A phenylalanine on a loop near the end of the target, a YecA family protein, sits among side chains from two helices of a 94-residue minibinder. Every structure here is computed, and each change in binding is a prediction rather than a measurement.

Target: MSQSINYDLAKDALHKLNTDDTISSAHGLLCGFYCVKQDIHLDEWLNEILVSIDLNNLLEKEARQVLAEIFNNTSEQLGDPTLNFWPVIADDDSPLREQANTLIEWCQGYLVGLGLSSVETSDEEVTEMIKDISEISQLDADLLDTDDNTEDFYEIVEFVRIGVLFIQETLQPSKQDFISPTQLH

Starting binder: SEQKEKNKKLIEKIDKELEELLEKLFEEADEVYKKIDEGKYTKEEEDEAKALLKYAYKLIKLAASIEYAFSKAWAFEQALKAFEKFQDYVKALD

Predicted starting complex, target first:
């Protein structure tokens, strides 16, 4: 599994800011905001995960720059026609339990972001997907961390990725120009 | 395992069907663009047809990107539904 955002760098940035949020829950929250609104500003996200930030503090300024990179990378990934979006969770070389915990945290953040964005839909498949993500957010990481569950876990990560992309496309159809065979020639 | 082999065959079948679906989508997109160039659609009809095409195309690409059989089969069904919605819309215009 490939991730374009460095989990450890992002985790360290958030830790320097002494917040209760984890980087995975913060990334999920951001993706939940993007679900209904593509013009989210960096400060809208930061205000939800941080009580305050002192831009005169060099450590807080440096950490804010790392979070801004995550914000911009997420925006690019969710708008990317090559579908290069993945939830920010613990890296593949981390213990499976840690990976599972961070996916659960990610899903919890995503659901909060959906709730804060007042998502309402009559689309049955979107509703079902949100329910599935909610069920994943309530799992016990110990149940995911068994000897035989590595492949099953990565299938769950892919399912969450697909759910985010499907929900976003269904609720906010892409504004990119359609590429027809005439344009491809 | 036997289940892994069955899943691999299903993935290969779906990928082939997605290629055929994408080819058909491009053929029908060209017909829509021809009618747009000929002035046969209102601006609102043009915008809706393009939106339905983009949605179907994106779901086809999403389904093609999926590694695991169950999720791929689900996404393929969504792509088919989106393409049929596009076809129904254009058919109603004619």
């Amino acid at each position: 599994m490939s991730q374009s955002i460095n989990y450890d760098l992002a985790k360290d940035a958030l830790h320097k800011l002494n917040t209760d949020d984890t980087i995975s829950s913060a990334h999920g929250l951001l993706c939940g905001f993007y679900c209904v609104k593509q013009d989210i500003h960096l400060d809208e996200w930061l205000n939800e995960i941080l009580v305050s930030i002192d831009l005169n503090n060099l450590l807080e300024k440096e950490a804010r720059q790392v979070l801004a990179e995550i914000f911009n990378n997420t925006s690019e990934q969710l708008g990317d026609p090559t579908l290069n979006f993945w939830p920010v969770i613990a890296d593949d070389d981390s213990p499976l339990r840690e990976q599972a915990n961070t996916l659960i945290e990610w899903c919890q953040g995503y659901l909060v972001g959906l709730g804060l964005s007042s998502v309402e839909t009559s689309d049955e498949e979107v509703t079902e997907m949100i329910k599935d993500i909610s069920e994943i957010s309530q799992l016990d990481a110990d149940l995911l961390d068994t000897d035989d569950n590595t492949e099953d876990f990565y299938e769950i990560v892919e399912f969450v990725r697909i759910g985010v992309l499907f929900i976003q496309e269904t609720l906010q159809p892409s504004k990119q120009d359609f590429i027809s065979p005439t344009q491809l020639h | 395992s036997e289940q892994k082999e069955k899943n691999k065959k299903l993935i290969e079948k779906i990928d082939k069907e997605l290629e055929e679906l994408l080819e058909k989508l491009f053929e029908e997109a060209d017909e829509v663009y021809k009618k747009i160039d000929e002035g046969k659609y209102t601006k609102e009809e043009e915008d809706e047809a393009k939106a339905l095409l983009k949605y179907a195309y994106k779901l086809i690409k999403l389904a093609a990107s999926i590694e695991y059989a169950f999720s791929k089969a689900w996404a393929f069904e969504q792509a088919l539904k989106a393409f049929e919605k596009f076809q129904d819309y254009v058919k109603a215009l004619d």

That phenylalanine is the target's F178. The site also includes a helical face, where the target's I162 and F166 lie among glutamates. Each variant is compared with the reference, the best design so far, beginning with the starting binder.

Problem: L25, in the binder's first helix, rests against the target's F178. What does L25I do?

Solution: Computed binding is about the same, and leucine stays. Isoleucine makes no steady target contact, so this particular touch on F178 seems dispensable.

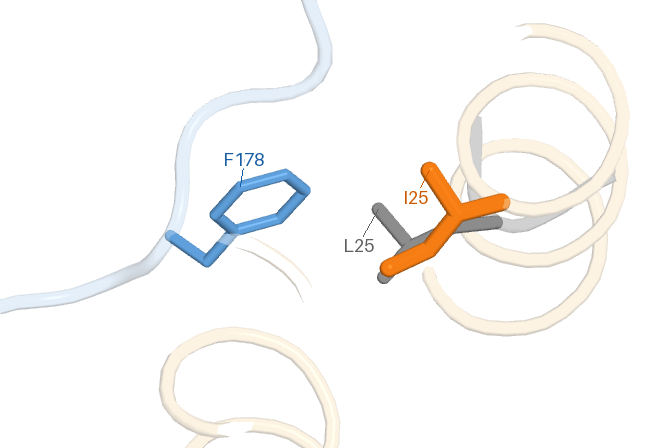
L25I beside the target's F178, with the old side chain gray, the new one orange and target residues blue. Each close-up shows one of several predicted models, with close polar atoms joined by dashes; the text counts only contacts that most of the models share.

Problem: The binder's A29, a turn along the helix, also touches the target's F178. How does A29G fare?

Solution: It scores above the reference and is carried forward. Glycine has no steady target contact, while the binder's K54 gains the target's S174 and its F26 loses the target's S180. Removing the methyl group may let the target loop settle differently.

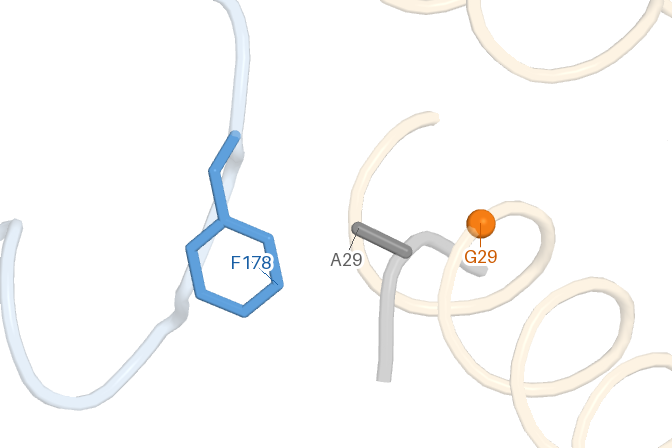
A29G beside the target's F178.

Problem: In this reference, the binder's L25 has no lasting target contact. What follows from L25P?

Solution: Computed binding goes down, and the binder cannot be placed reliably on the target. Proline lacks the backbone hydrogen that a helix needs and probably distorts this one.

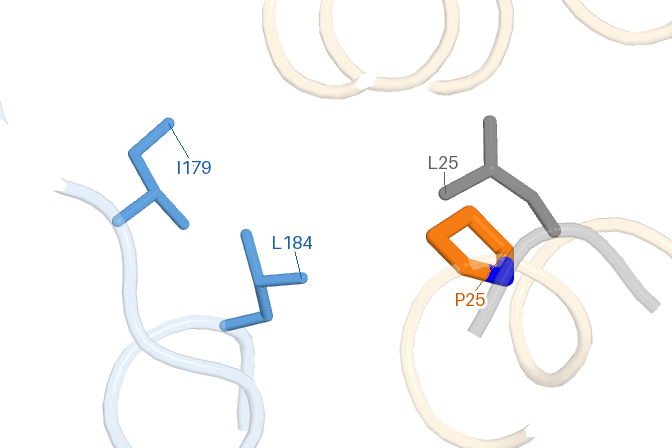
L25P with the target's I179 and L184.

Problem: Y68, in a binder loop, lies against the target's Y154, E155 and E158. It hydrogen bonds to the target's E151 and, through its backbone, to E158. What happens with Y68N?

Solution: The variant scores below the reference, and its bound position is uncertain. Asparagine can form hydrogen bonds, but likely lacks the reach and broad surface of tyrosine.

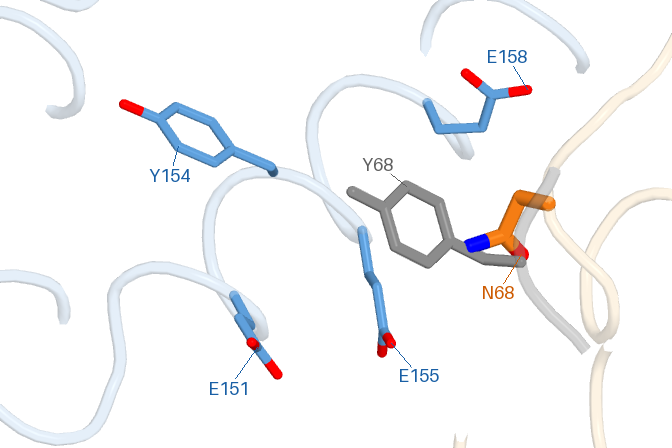
Y68N with the target's E151, Y154, E155 and E158.

Problem: K54, in the binder's second helix, hydrogen bonds to the target's S174 and touches its D177. What does reversing the charge with K54D do?

Solution: Computed binding goes up sharply, and the mutation joins A29G in the reference. Aspartate touches the target's Q176 and hydrogen bonds to the backbone of its D177 and F178. The binder's D30 also gains contacts with the target's S180, P181 and T182. A short hydrogen bond acceptor plausibly anchors the loop, outweighing the like charge of the target's nearby E169.

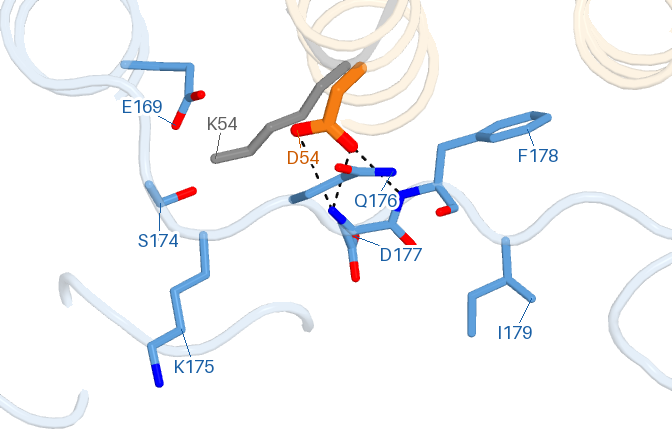
K54D with the target's E169 and its loop from S174 to I179.

Problem: The binder's K61 forms a salt bridge with the target's D177. Where does K61F rank?

Solution: It scores below the reference. The ring meets the target's I179 and L184, but the bridge is gone, and the binder's L25 and F26 lose the target's F178. The new packing apparently cannot repay those losses.

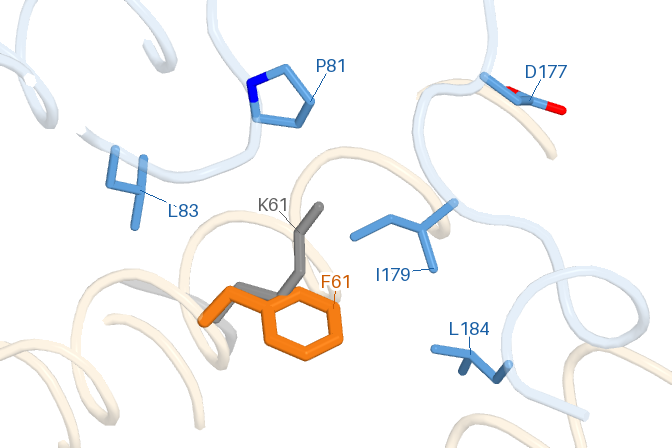
K61F with the target's P81, L83, D177, I179 and L184.

Problem: The binder's Y55 lies across the target's E169 and T170 and hydrogen bonds to T170. What is the effect of Y55H?

Solution: Computed binding goes down steeply. Histidine touches and hydrogen bonds to the target's E169 but loses T170, suggesting that the smaller ring cannot span both.

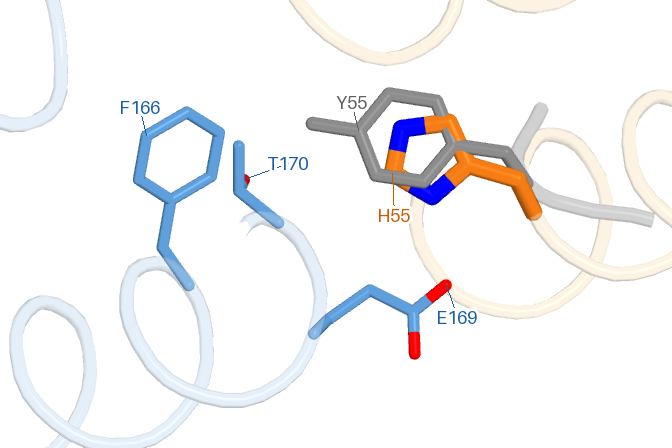
Y55H with the target's F166, E169 and T170.

Problem: In the current reference, the binder's L25 again touches the target's F178. How does L25A compare?

Solution: This variant scores below the reference. Alanine makes no steady target contact, and the binder's D30 loses its hold on the target loop. Since isoleucine is tolerated without steady contact, bulk here may support the surrounding packing.

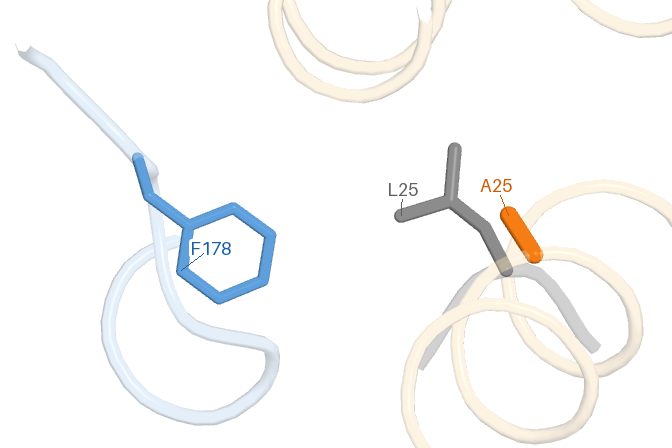
L25A beside the target's F178.

Problem: Y55K puts a positive charge where the binder's tyrosine meets the target's E169 and T170. What results?

Solution: The variant scores far below the reference. Lysine only grazes the target's T170, and the binder's L62 loses the target's F166. As with histidine, the likely cost is losing tyrosine's combination of ring and well-placed hydroxyl.

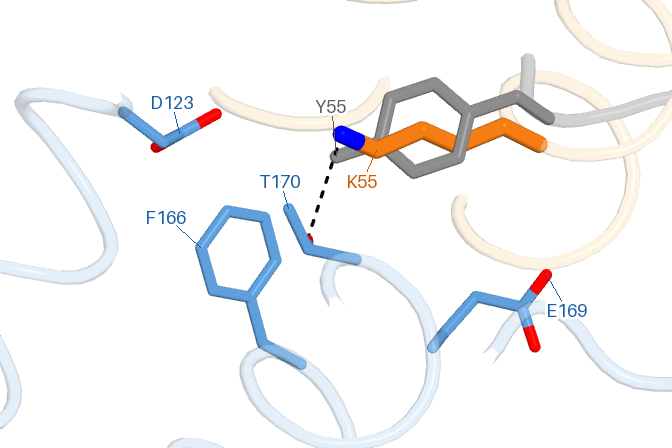
Y55K with the target's D123, F166, E169 and T170.

Problem: Y33, in the binder's first helix, hydrogen bonds to the target's Q176 and contacts its F178, S180 and Q183. What does Y33K change?

Solution: Computed binding goes down. Lysine merely brushes the target's S180, and the binder's L25 and F26 lose the target's F178. The ring probably helps hold that phenylalanine in place.

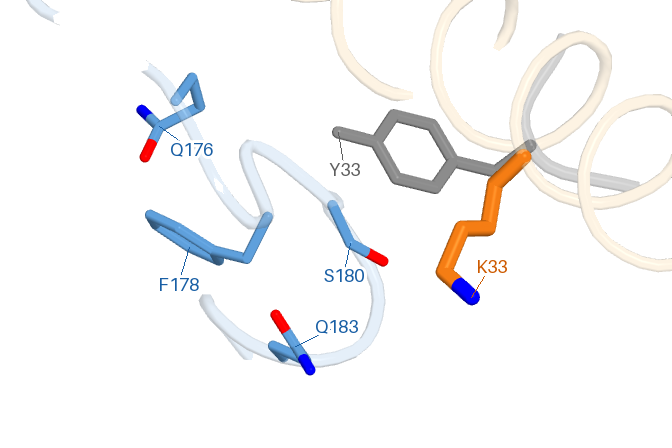
Y33K with the target's Q176, F178, S180 and Q183.

Problem: I66, in the binder loop, sits against the target's E158 and I162. What comes of I66A?

Solution: It scores far above the reference and is kept. Alanine still touches the target's I162, while the binder's S71 gains a hydrogen bond to the target's E158 and its W74 reaches the target's F159. Less bulk may let the third helix approach more closely, although the binder's L62 loses the target's L83.

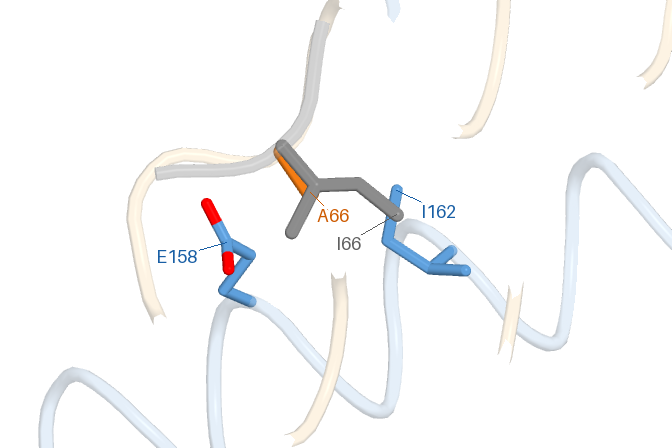
I66A with the target's E158 and I162.

Problem: Q78, in the binder's third helix, contacts the target's E125 and F166. How does Q78R fare?

Solution: Computed binding holds roughly level, so glutamine stays. Arginine keeps both contacts and adds a salt bridge to the target's E125, whose benefit may be offset by the cost of shedding water.

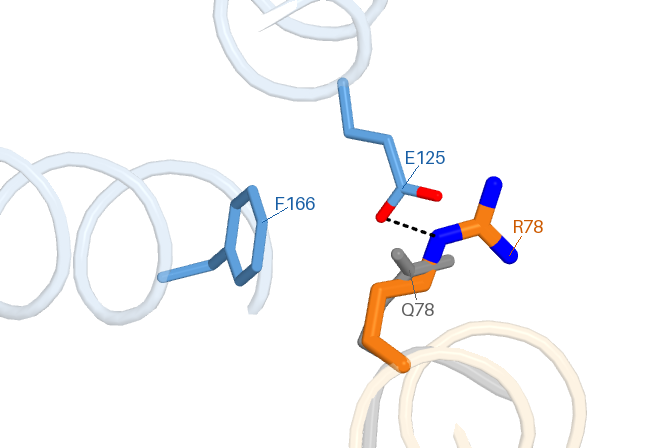
Q78R with the target's E125 and F166.

Problem: D37, in the binder's first helix, hydrogen bonds to the target's Q183 and H185. What does D37N do?

Solution: The variant scores about even with the reference, which stands. Asparagine touches the target's H185 without either bond, suggesting that those bonds contribute little.

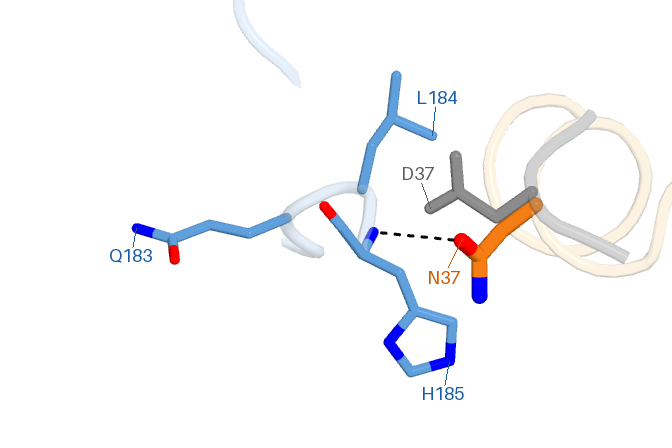
D37N with the target's Q183, L184 and H185.

Problem: D37S shortens that same binder side chain facing the target's Q183 and H185. Where does it rank?

Solution: Computed binding is essentially unchanged, and aspartate stays. Serine has no steady target contact. The target's chain end may be too mobile to serve as an anchor.

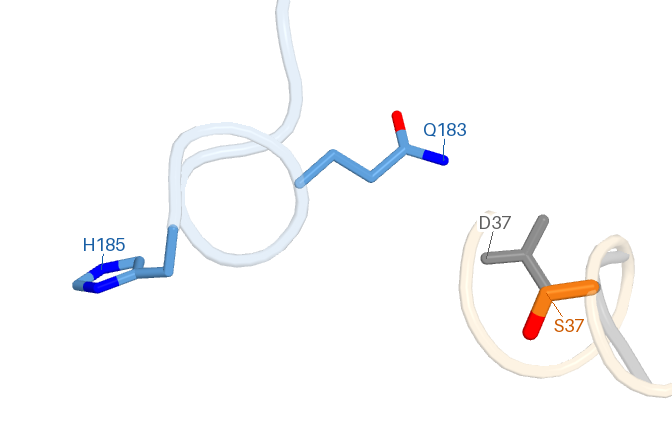
D37S with the target's Q183 and H185.

Problem: K6, early in the binder's first helix, makes no steady target contact. What happens with K6E?

Solution: It scores about level with the reference and is not kept. Glutamate finds no target partner either, and is presumably too distant for its charge to matter.

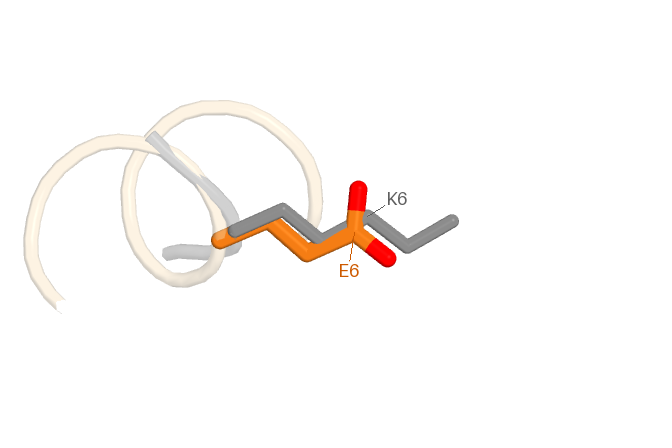
K6E, with no target residue close enough to be drawn.

Problem: Q78M replaces the binder's glutamine against the target's E125 and F166 with a nonpolar side chain. How does it compare?

Solution: Computed binding hardly moves, and the reference stands. Methionine keeps both contacts, as arginine does, so length may matter more here than the chemistry of the tip.

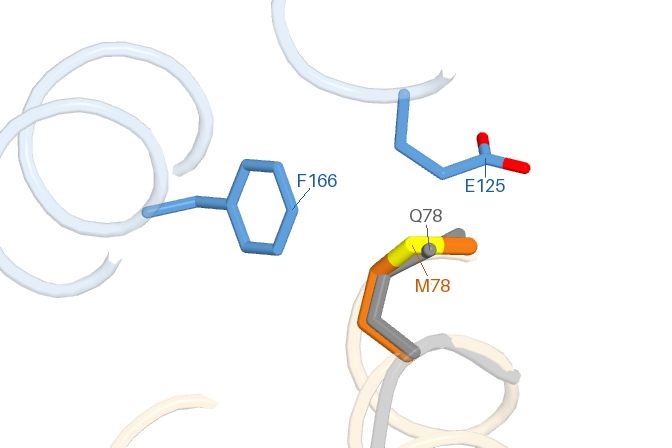
Q78M with the target's E125 and F166.

The best design overall is A29G+K54D+I66A. Its computed binding is far above that of the start, and its interface is predicted with confidence.

Final binder: SEQKEKNKKLIEKIDKELEELLEKLFEEGDEVYKKIDEGKYTKEEEDEAKALLDYAYKLIKLAASAEYAFSKAWAFEQALKAFEKFQDYVKALD

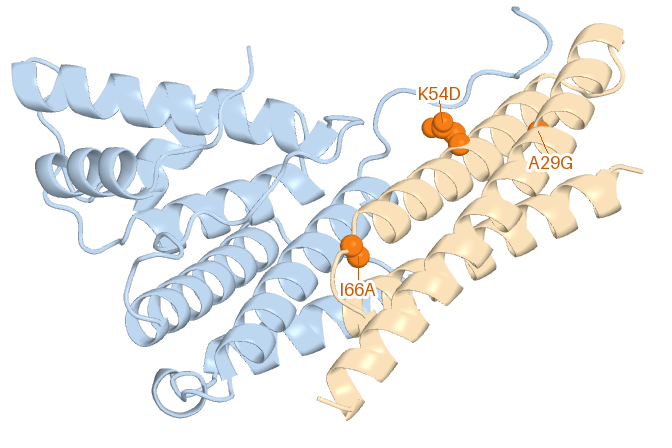
The final complex, with the target pale blue, the binder pale orange and the side chains that differ from the start as orange spheres.

What does this target want from a binder? At its loop, the predictions favor enclosing F178 with nonpolar and aromatic side chains, here the binder's L25, F26, Y33, L53 and Y57, with glycine at position 29. They also favor the binder's short D54 bonding to the loop backbone, and its K61 pairing with the target's D177.

On the helical face, they favor tyrosines at binder positions 55 and 68, reaching the target's T170 and E151 respectively, and a small residue at binder position 66. The binder's L59, L62 and W74 cover the nonpolar patch around the target's I162 and F166, though no variant tests them. Binder positions 6, 37 and 78 tolerate the mutations tried. The predictions argue against proline or alanine at binder position 25, phenylalanine at 61, and trading the tyrosines at 33, 55 or 68 for smaller polar or flexible charged side chains.